# Swaps in a Three-Helix Minibinder Against Ribosomal Protein uL5

The target was large ribosomal subunit protein uL5, possibly a single domain of it: MKRIQKLYTDEVKSKLLEEFGYKNIMQVPKIEKINVNVGMGESLNNKNAIEAMQGDLTLITGQKPVVTRAKISIANFNLREGMRVGLRVTLRSKRMWDFWDRLVNLSLPRIRDFRGLSRKSFDGNGNYNLGITEHIIFPEIDYGKVDKIRGFQITIVTSAKNDQEGLRLLQLLGMPFVEVNNG

The starting minibinder was: QSPEEKILDEISEAVTKELEKEKDDPEAKQELLFEFQNLVQILMDRSPLSPDILKKAREEWRRLQKEIQ

Here is the predicted structure of the unmutated complex.
């Protein structure tokens, strides 16, 4: 069992149960999956850039991302449905917990002038969205071998019913949110 | 209005229109939000965006995020 999964099972679950008064253990919020999404505008002919970022995301997540394709067309942007627009990987179970541990404990502390994550980036249903501007904050990435520094978006999907429960779940799992400023 | 802002407006309108079609499919709605993020990143890769346009893009993302709730 992964270190953070053990923390959830042994400590976080019971704390959430006590704090929110769930009727049974199955109602306690959990992280369901983590989506990592990268927008890439390099042309279809720039296979090297796509392959490089696929490699980088595989190192970061432990899972090879899929190429995402546009579902809409925008004439002034020369975008047509079906064109490559990015990369995405969905992490579950073991790889999800490994990624969480590395993100929270290794990568986020490496952000320059890091003061904590916004508490307001929840979607209203307990899911959290986080933007990373430079993927090189992940120690798996060798800066000297990076093709291009790229940002990506991380979406943490939870079973929480609302943002309050989602926030508390992620706090207890070690997410470094901005402290509430009470004076 | 700059060409980049016009493109951002078109992205926002196209995603909003598609979101209206997906009333009962939360996964489809989330996919459209990812598409918005992807298209804005592509716009940023092609053209330097002014701070005003970047702010507008963040505001549009937050508006769309609320619409999928």
């Amino acid at each position: 069992m992964k270190r953070i999964q053990k923390l959830y099972t042994d400590e976080v679950k019971s704390k959430l149960l006590e704090e929110f008064g769930y009727k049974n253990i199955m109602q306690v919020p959990k992280i369901e999956k983590i989506n990592v999404n990268v927008g890439m505008g390099e042309s279809l002919n720039n296979k090297n850039a796509i392959e490089a970022m696929q490699g980088d995301l595989t190192l970061i997540t432990g899972q090879k991302p899929v190429v995402t394709r546009a579902k809409i067309s925008i004439a002034n942007f020369n975008l047509r449905e079906g064109m490559r627009v990015g990369l995405r990987v969905t992490l579950r179970s073991k790889r999800m917990w490994d990624f969480w541990d590395r993100l929270v404990n290794l990568s986020l502390p490496r952000i320059r002038d890091f003061r904590g994550l916004s508490r307001k980036s929840f979607d209203g249903n307990g899911n959290y969205n986080l933007g990373i501007t430079e993927h090189i904050i992940f120690p798996e990435i060798d800066y000297g071998k990076v093709d291009k520094i790229r940002g990506f978006q991380i979406t943490i999907v939870t079973s929480a019913k609302n943002d309050q429960e989602g926030l508390r779940l992620l706090q207890l799992l070690g997410m470094p949110f901005v402290e509430v400023n009470n004076g | 209005q700059s060409p980049e802002e016009k493109i951002l407006d078109e992205i926002s309108e196209a995603v909003t229109k598609e979101l209206e079609k997906e009333k009962d499919d939360p996964e489809a709605k989330q996919e459209l939000l990812f598409e918005f993020q992807n298209l804005v990143q592509i716009l940023m890769d092609r053209s330097p965006l002014s701070p005003d346009i970047l702010k507008k893009a963040r505001e549009e993302w937050r508006r769309l995020q609320k619409e999928i709730q």

Every structure and every outcome here was computed by a structure prediction model, and none has been confirmed by experiment.

## Val15 to His with Leu39 to Gly

The first variant carried two swaps in the binder, Val15 to His on helix 1 and Leu39 to Gly on helix 2. Predicted affinity decreased, so the starting design remained the incumbent. Leu39 had sat against the target's Ile72, Phe77 and Leu79, a greasy patch, while Val15 had only grazed Ile72. In the variant, the model placed neither new residue with confidence. Glycine has no side chain to fill a nonpolar patch, which may explain the drop, but the pair could not be separated.

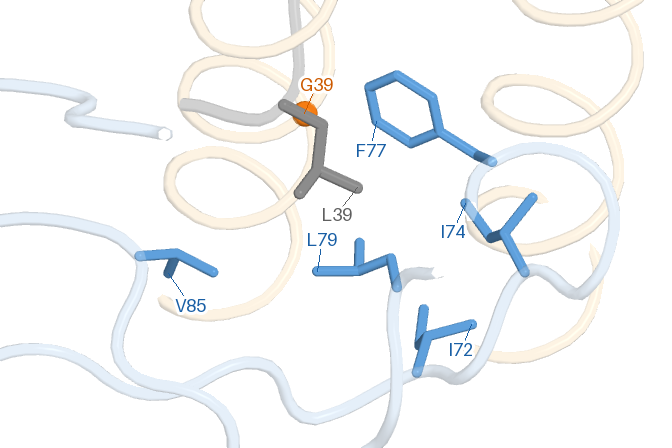
Close-up of Leu39 to Gly, with the old side chain in gray, the new one in orange and the target's Ile72, Ile74, Phe77, Leu79 and Val85 in blue. The close-ups each come from a single predicted structure, whose polar contacts are dashed; the description keeps to bonds found in a majority of the models.

## Glu31 to Gly

Next came Glu31 to Gly, on the binder's helix 2. Computed binding hardly moved, and the starting design stayed in place. Glu31 had formed a salt bridge with the target's Arg88, and Gly31 kept only a faint contact there. Elsewhere, the binder's Gln69 picked up a hydrogen bond to the target's Asn125. The charge pair was plausible chemistry, but it probably added little in this setting.

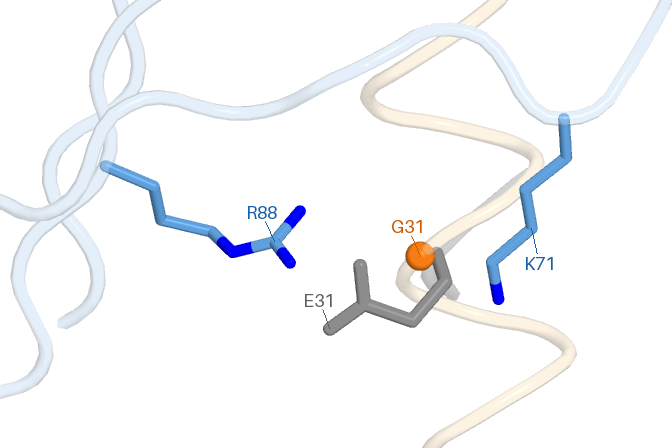
Close-up of Glu31 to Gly, with the target's Lys71 and Arg88.

## Leu39 to Glu

This variant returned to position 39 with a single swap, Leu39 to Glu. Predicted affinity went down, and the incumbent was unchanged. Leucine's contacts with the target's Ile72, Phe77 and Leu79 gave way to a glutamate that the model could not position reliably. The likely reason was charge: a carboxylate gains nothing from nonpolar neighbors and gives up water to approach them. With no second swap present, the decrease belonged to this one.

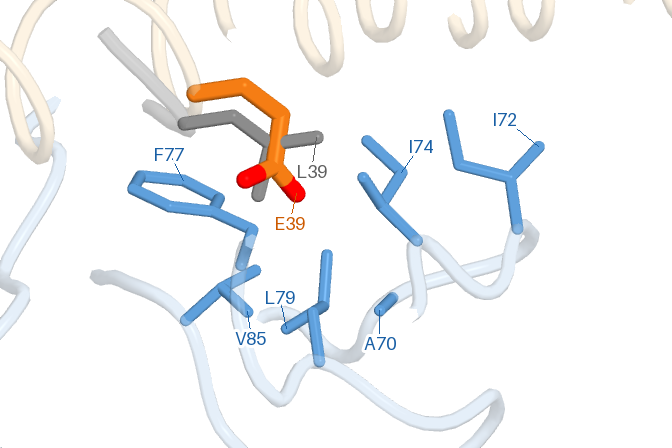
Close-up of Leu39 to Glu, with the target's Ala70, Ile72, Ile74, Phe77, Leu79 and Val85.

## Gln37 to Arg

Gln37 to Arg put a longer, positively charged side chain on helix 2. It left computed binding about level, and the starting design carried on. Gln37 had rested against the target's Gln153, and Arg37 did the same. The binder's Gln69 also gained contact with Asn125. Since the main contact survived and the new charge found no acidic partner, a flat result seemed reasonable.

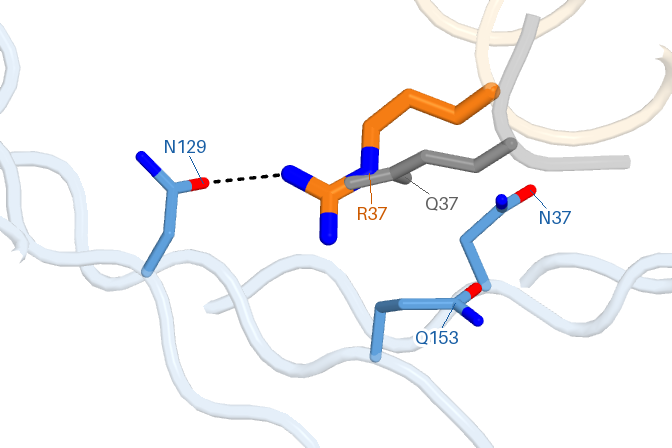
Close-up of Gln37 to Arg, with the target's Asn37, Asn129 and Gln153.

## Asp45 to Gln with Trp61 to Tyr

Two swaps arrived together here: Asp45 to Gln on helix 2 and Trp61 to Tyr on helix 3. Predicted affinity increased by a large margin, and this variant became the new incumbent. Asp45 had made only marginal contact with the target's Gly39, Gly41, Lys148 and Arg150; Gln45 hydrogen-bonded to the backbone of Gly39 and Gly41. Trp61 had packed against Asn129, and Tyr61 kept that packing while adding a hydrogen bond.

Around them, the binder's Leu32 came to rest on Lys71 and Gln41 reached the backbone of Gly39, while Asn38 lost its contact with Val85. Both new side chains could hydrogen-bond where they sat, which may have helped, but nothing here showed how to divide the credit.

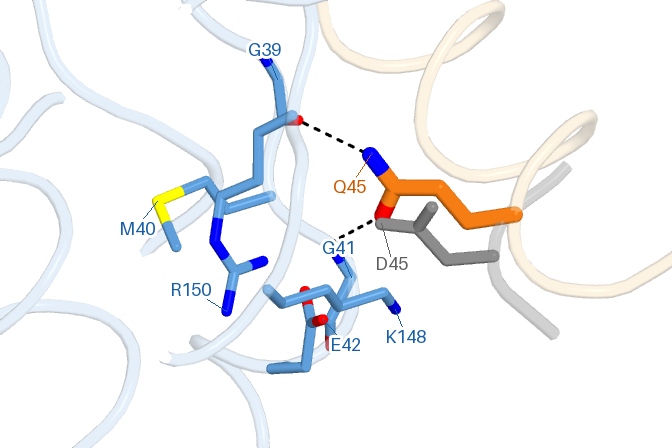
Close-up of Asp45 to Gln, with the target's Gly39, Met40, Gly41, Glu42, Lys148 and Arg150.

## Glu10 to Gly with Glu31 to Leu

On top of the Gln45 and Tyr61 design came Glu10 to Gly on helix 1 and Glu31 to Leu on helix 2. Computed binding fell, and the incumbent held. Glu10 had packed on the target's Ile74 and Asn76 and hydrogen-bonded to Asn76; Gly10 retained just a trace of contact with Ile74. Glu31 had bridged Lys71 and Arg88, whereas Leu31 lay against Arg88 without any charge pairing. The binder's Glu22 formed a salt bridge with Lys71, perhaps partly compensating. Lost polar contacts fit the decrease, though either swap could have caused it.

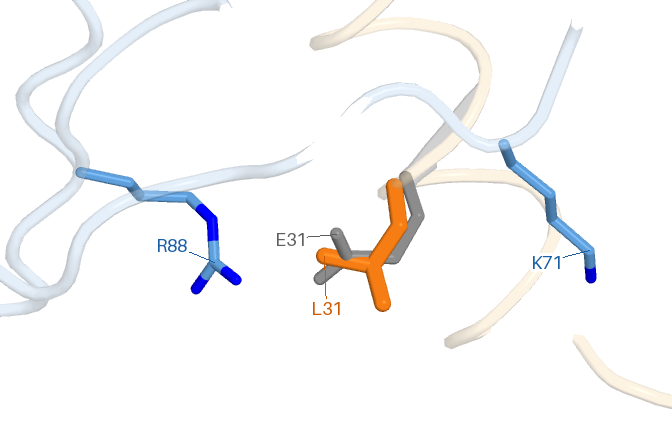
Close-up of Glu31 to Leu, with the target's Lys71 and Arg88.

## Asn38 to Gln

Asn38 to Gln lengthened a helix 2 side chain while keeping its amide. Predicted affinity rose, and the variant took over as incumbent, now carrying Gln38, Gln45 and Tyr61. Asn38 had hydrogen-bonded to the target's Asn37 and Thr68 and to the backbone of Gly39, which it also packed against. Gln38 kept the bonds to Asn37 and Thr68, exchanged the Gly39 backbone for that of Val38 and Leu87, and packed along Asn37, Val38 and Gly39.

The binder's Gln41 also gained the backbone of Asn37, while Glu10 lost its packing on Asn76 and Glu31 its salt bridge with Lys71. The extra length probably let the same chemistry reach more of the target.

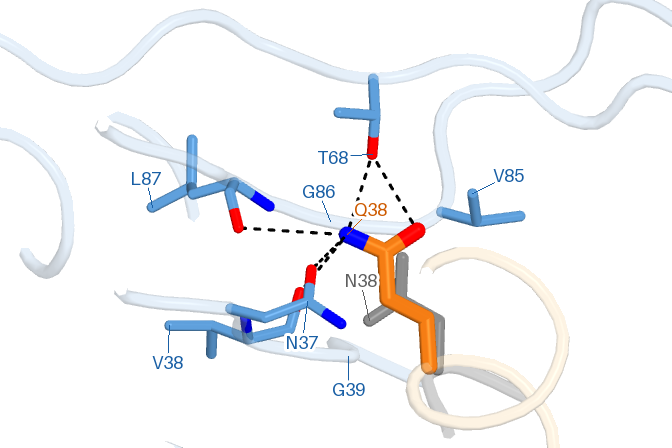
Close-up of Asn38 to Gln, with the target's Asn37, Val38, Gly39, Thr68, Val85, Gly86 and Leu87.

## Lys17 to Arg

Lys17 to Arg exchanged one positive side chain for another on helix 1. Computed binding was essentially unchanged, and the incumbent stood. Neither residue made a steady contact with the target, so a conservative swap there had little to alter. The binder's Glu31 did regain its salt bridge with Lys71, without a visible benefit.

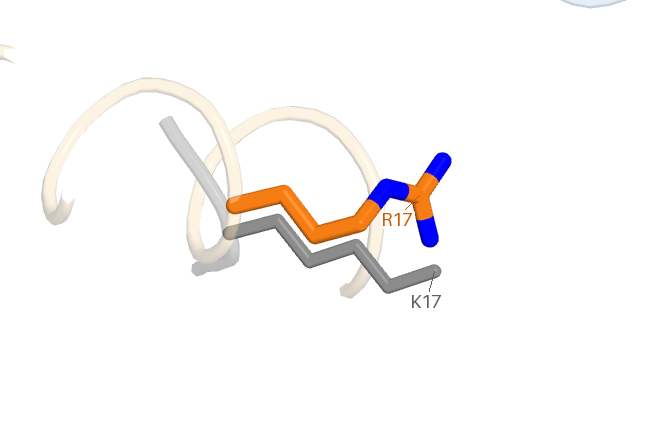
Close-up of Lys17 to Arg, where no target residue was close enough to be drawn.

## Ile11 to Met with Gln41 to Tyr

This variant paired Ile11 to Met on helix 1 with Gln41 to Tyr on helix 2. Its predicted affinity was lower, so it was set aside. Met11 kept Ile11's packing on the target's Ile74 and added Phe77. Gln41 had hydrogen-bonded to the backbone of Asn37 and Gly39 and packed on Val38 and Gly39; Tyr41 packed on Gly39 and Gly151 and bonded to the backbone of Gly151 instead. The binder's Ile7 and Leu39 also gained contacts, with Asn76 and Val85. Losing the amide's bonds to Asn37 and Gly39 may have outweighed these gains, but the swaps were not tested apart.

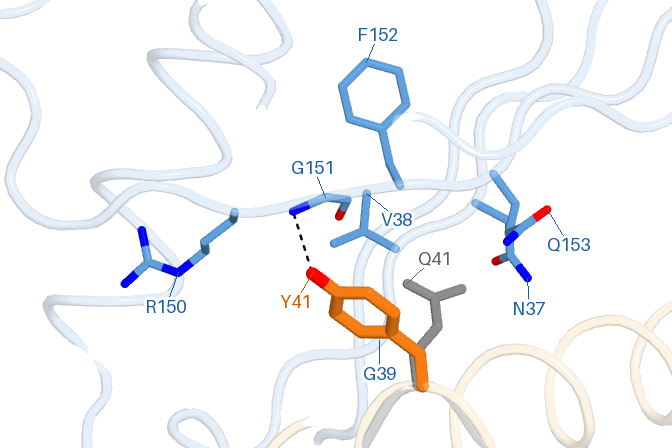
Close-up of Gln41 to Tyr, with the target's Asn37, Val38, Gly39, Arg150, Gly151, Phe152 and Gln153.

## Glu35 to His with Leu39 to His

Two histidines entered helix 2, at Glu35 and Leu39. Computed binding dropped sharply, and the incumbent was kept. Glu35 had packed on the target's Ala70 and Lys71 and hydrogen-bonded to the backbone of Lys71 and Ile72; His35 kept only the packing on Lys71. His39 still touched Ile72 and Leu79 but lost Phe77, and the binder's Leu32 came away from Lys71. A more polar ring suits a greasy patch less well than leucine, and the lost hydrogen bonds at 35 may have added to the damage. Their shares remained unknown.

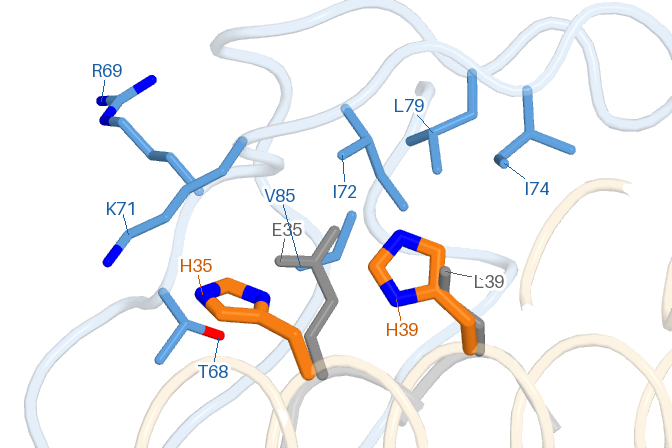
Close-up of Leu39 to His and Glu35 to His, with the target's Thr68, Arg69, Lys71, Ile72, Ile74, Leu79 and Val85.

## Arg62 to Lys

Arg62 to Lys kept the positive charge on helix 3. Predicted affinity stayed roughly where it was, and so did the incumbent. Arg62 had hydrogen-bonded to the backbone of the target's Lys120; Lys62 made only a glancing contact with Phe122. That hydrogen bond apparently contributed little.

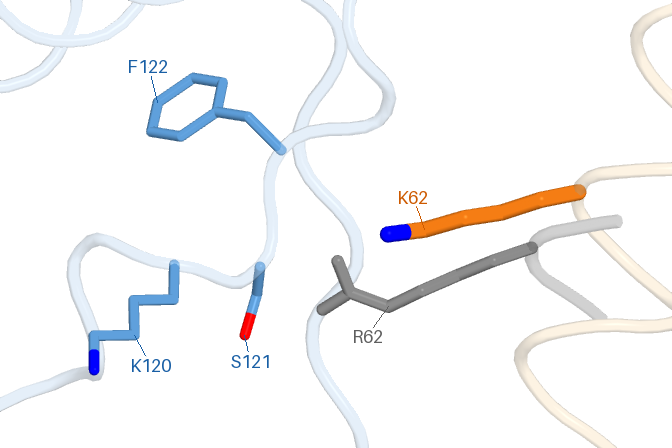
Close-up of Arg62 to Lys, with the target's Lys120, Ser121 and Phe122.

## Glu18 to Gln with Glu31 to Asp

Glu18 to Gln on helix 1 came with Glu31 to Asp on helix 2. Together they produced no meaningful change in computed binding, and the incumbent remained. Gln18 packed on the target's Ile72 as Glu18 had, and Asp31 preserved the salt bridge with Arg88. The binder's Arg62 lost its hydrogen bond to the Lys120 backbone. With the main local contacts intact, the level result was unsurprising.

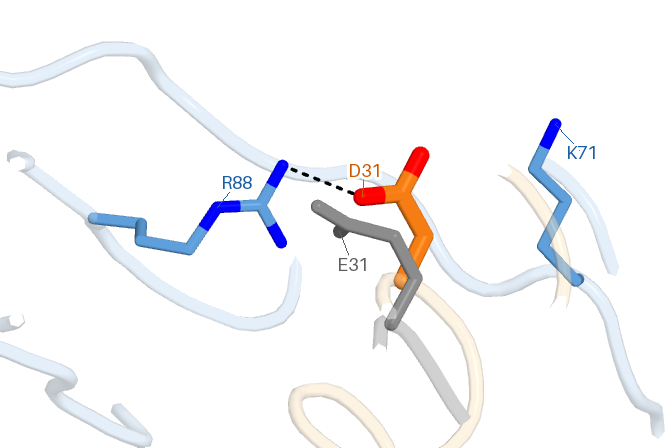
Close-up of Glu31 to Asp, with the target's Lys71 and Arg88.

## Arg46 to Gln

Arg46 to Gln removed a positive charge from helix 2. Predicted affinity was about the same, leaving the incumbent in place. Arg46 had packed on the target's Phe77 and hydrogen-bonded to its backbone; Gln46 kept the packing but not the bond. The binder's Ile11 also gained contact with Phe77. The retained packing may have been enough.

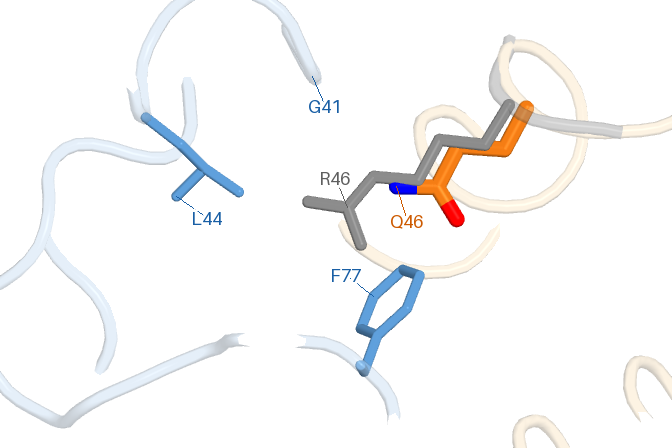
Close-up of Arg46 to Gln, with the target's Gly41, Leu44 and Phe77.

## Gln65 to Arg

Gln65 to Arg introduced a positive charge on helix 3. Computed binding barely shifted, and the incumbent continued. Gln65 had packed on the target's Asp123, and Arg65 added a salt bridge to that packing. The binder's Arg62 meanwhile lost its bond to the Lys120 backbone. Opposite charges suited each other here, yet the contacts did not explain why the new bridge brought no clear gain.

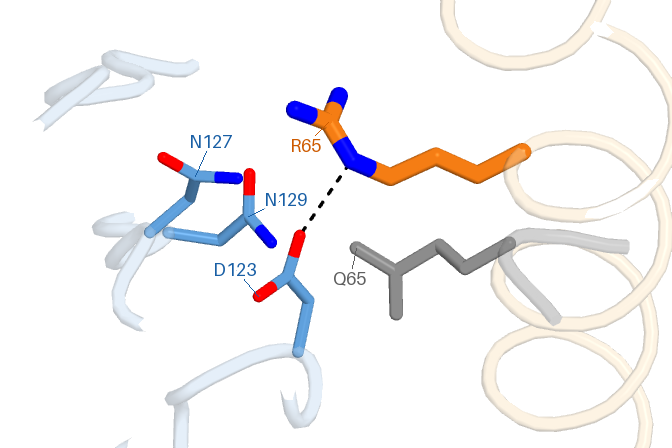
Close-up of Gln65 to Arg, with the target's Asp123, Asn127 and Asn129.

## Gln38 to Met with Gln65 to Gly

Here Gln38 to Met on helix 2 was joined by Gln65 to Gly on helix 3. Predicted affinity fell steeply, and the incumbent was retained. Gln38's hydrogen bonds to the target's Asn37 and Thr68, and to the backbone of Val38 and Leu87, all disappeared; Met38 offered packing on Asn37, Val38, Thr68 and Val85. Gly65 lost the packing on Asp123, though its own backbone bonded to Asn125.

Farther away, the binder's Phe34 moved from Asn37 to Thr155, and Leu32 left Lys71. Methionine cannot replace an amide's hydrogen bonds, a likely part of the loss, but Gly65 may also have contributed.

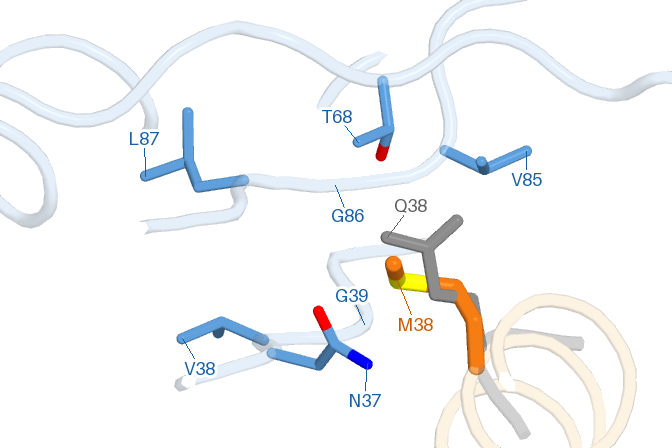
Close-up of Gln38 to Met, with the target's Asn37, Val38, Gly39, Thr68, Val85, Gly86 and Leu87.

## Val15 to Ile

Val15 to Ile slightly enlarged a nonpolar side chain on helix 1. Computed binding held steady, and the incumbent was not displaced. Val15 had only brushed the target's Ile72, while Ile15 packed against it. The match in polarity was good, but the added contact was probably too small to matter.

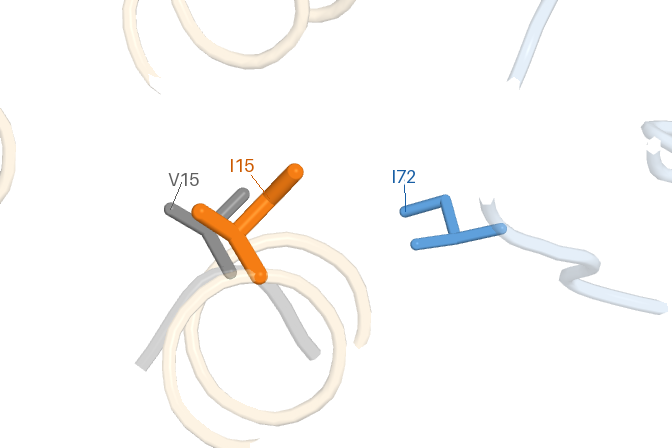
Close-up of Val15 to Ile, with the target's Ile72.

## The design that emerged

The best design overall carried Asn38 to Gln, Asp45 to Gln and Trp61 to Tyr, with predicted affinity far above the start: QSPEEKILDEISEAVTKELEKEKDDPEAKQELLFEFQQLVQILMQRSPLSPDILKKAREEYRRLQKEIQ

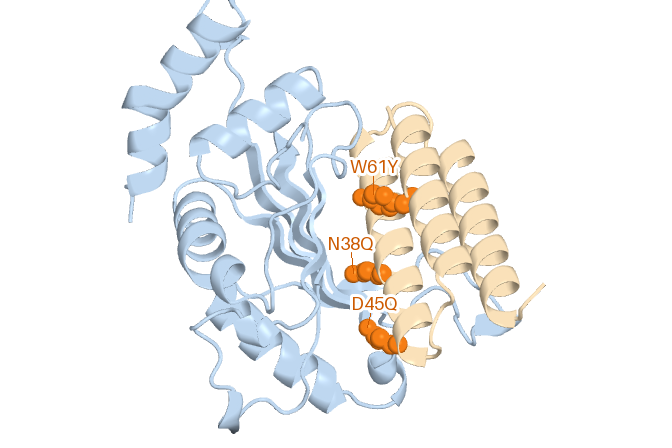
The whole final complex, with the target in pale blue, the binder in pale orange and the side chains that differ from the start shown as orange spheres.

## What this target wanted from a binder

The predictions favored a binder whose helix 2 did two jobs. At position 39 it needed a nonpolar side chain against the target's Ile72, Phe77 and Leu79. Leucine served well; glutamate alone lowered predicted affinity, and glycine and histidine did so in paired variants.

At position 38 it needed a side chain that could hydrogen-bond along the target's Asn37 to Gly39 strand and nearby Thr68 and Leu87. Glutamine was predicted to do better than asparagine, and methionine appeared in a much weaker pair. Gln45 worked the same strand through the backbone of Gly39 and Gly41, but its benefit was never separated from that of Tyr61, which was not among the main contacts of the final model. Keeping Gln41, Glu35 and Glu10 also looked prudent, though each was replaced only alongside another swap.

Other positions were more forgiving. Single swaps at 15, 17, 37, 46, 62 and 65 left predictions level, as did removing Glu31's side chain in the starting design. An added salt bridge or a little more packing was therefore no guarantee of gain. The things to avoid were polar or missing side chains against the greasy patch and, more tentatively, greasy ones where the strand offered hydrogen bonds.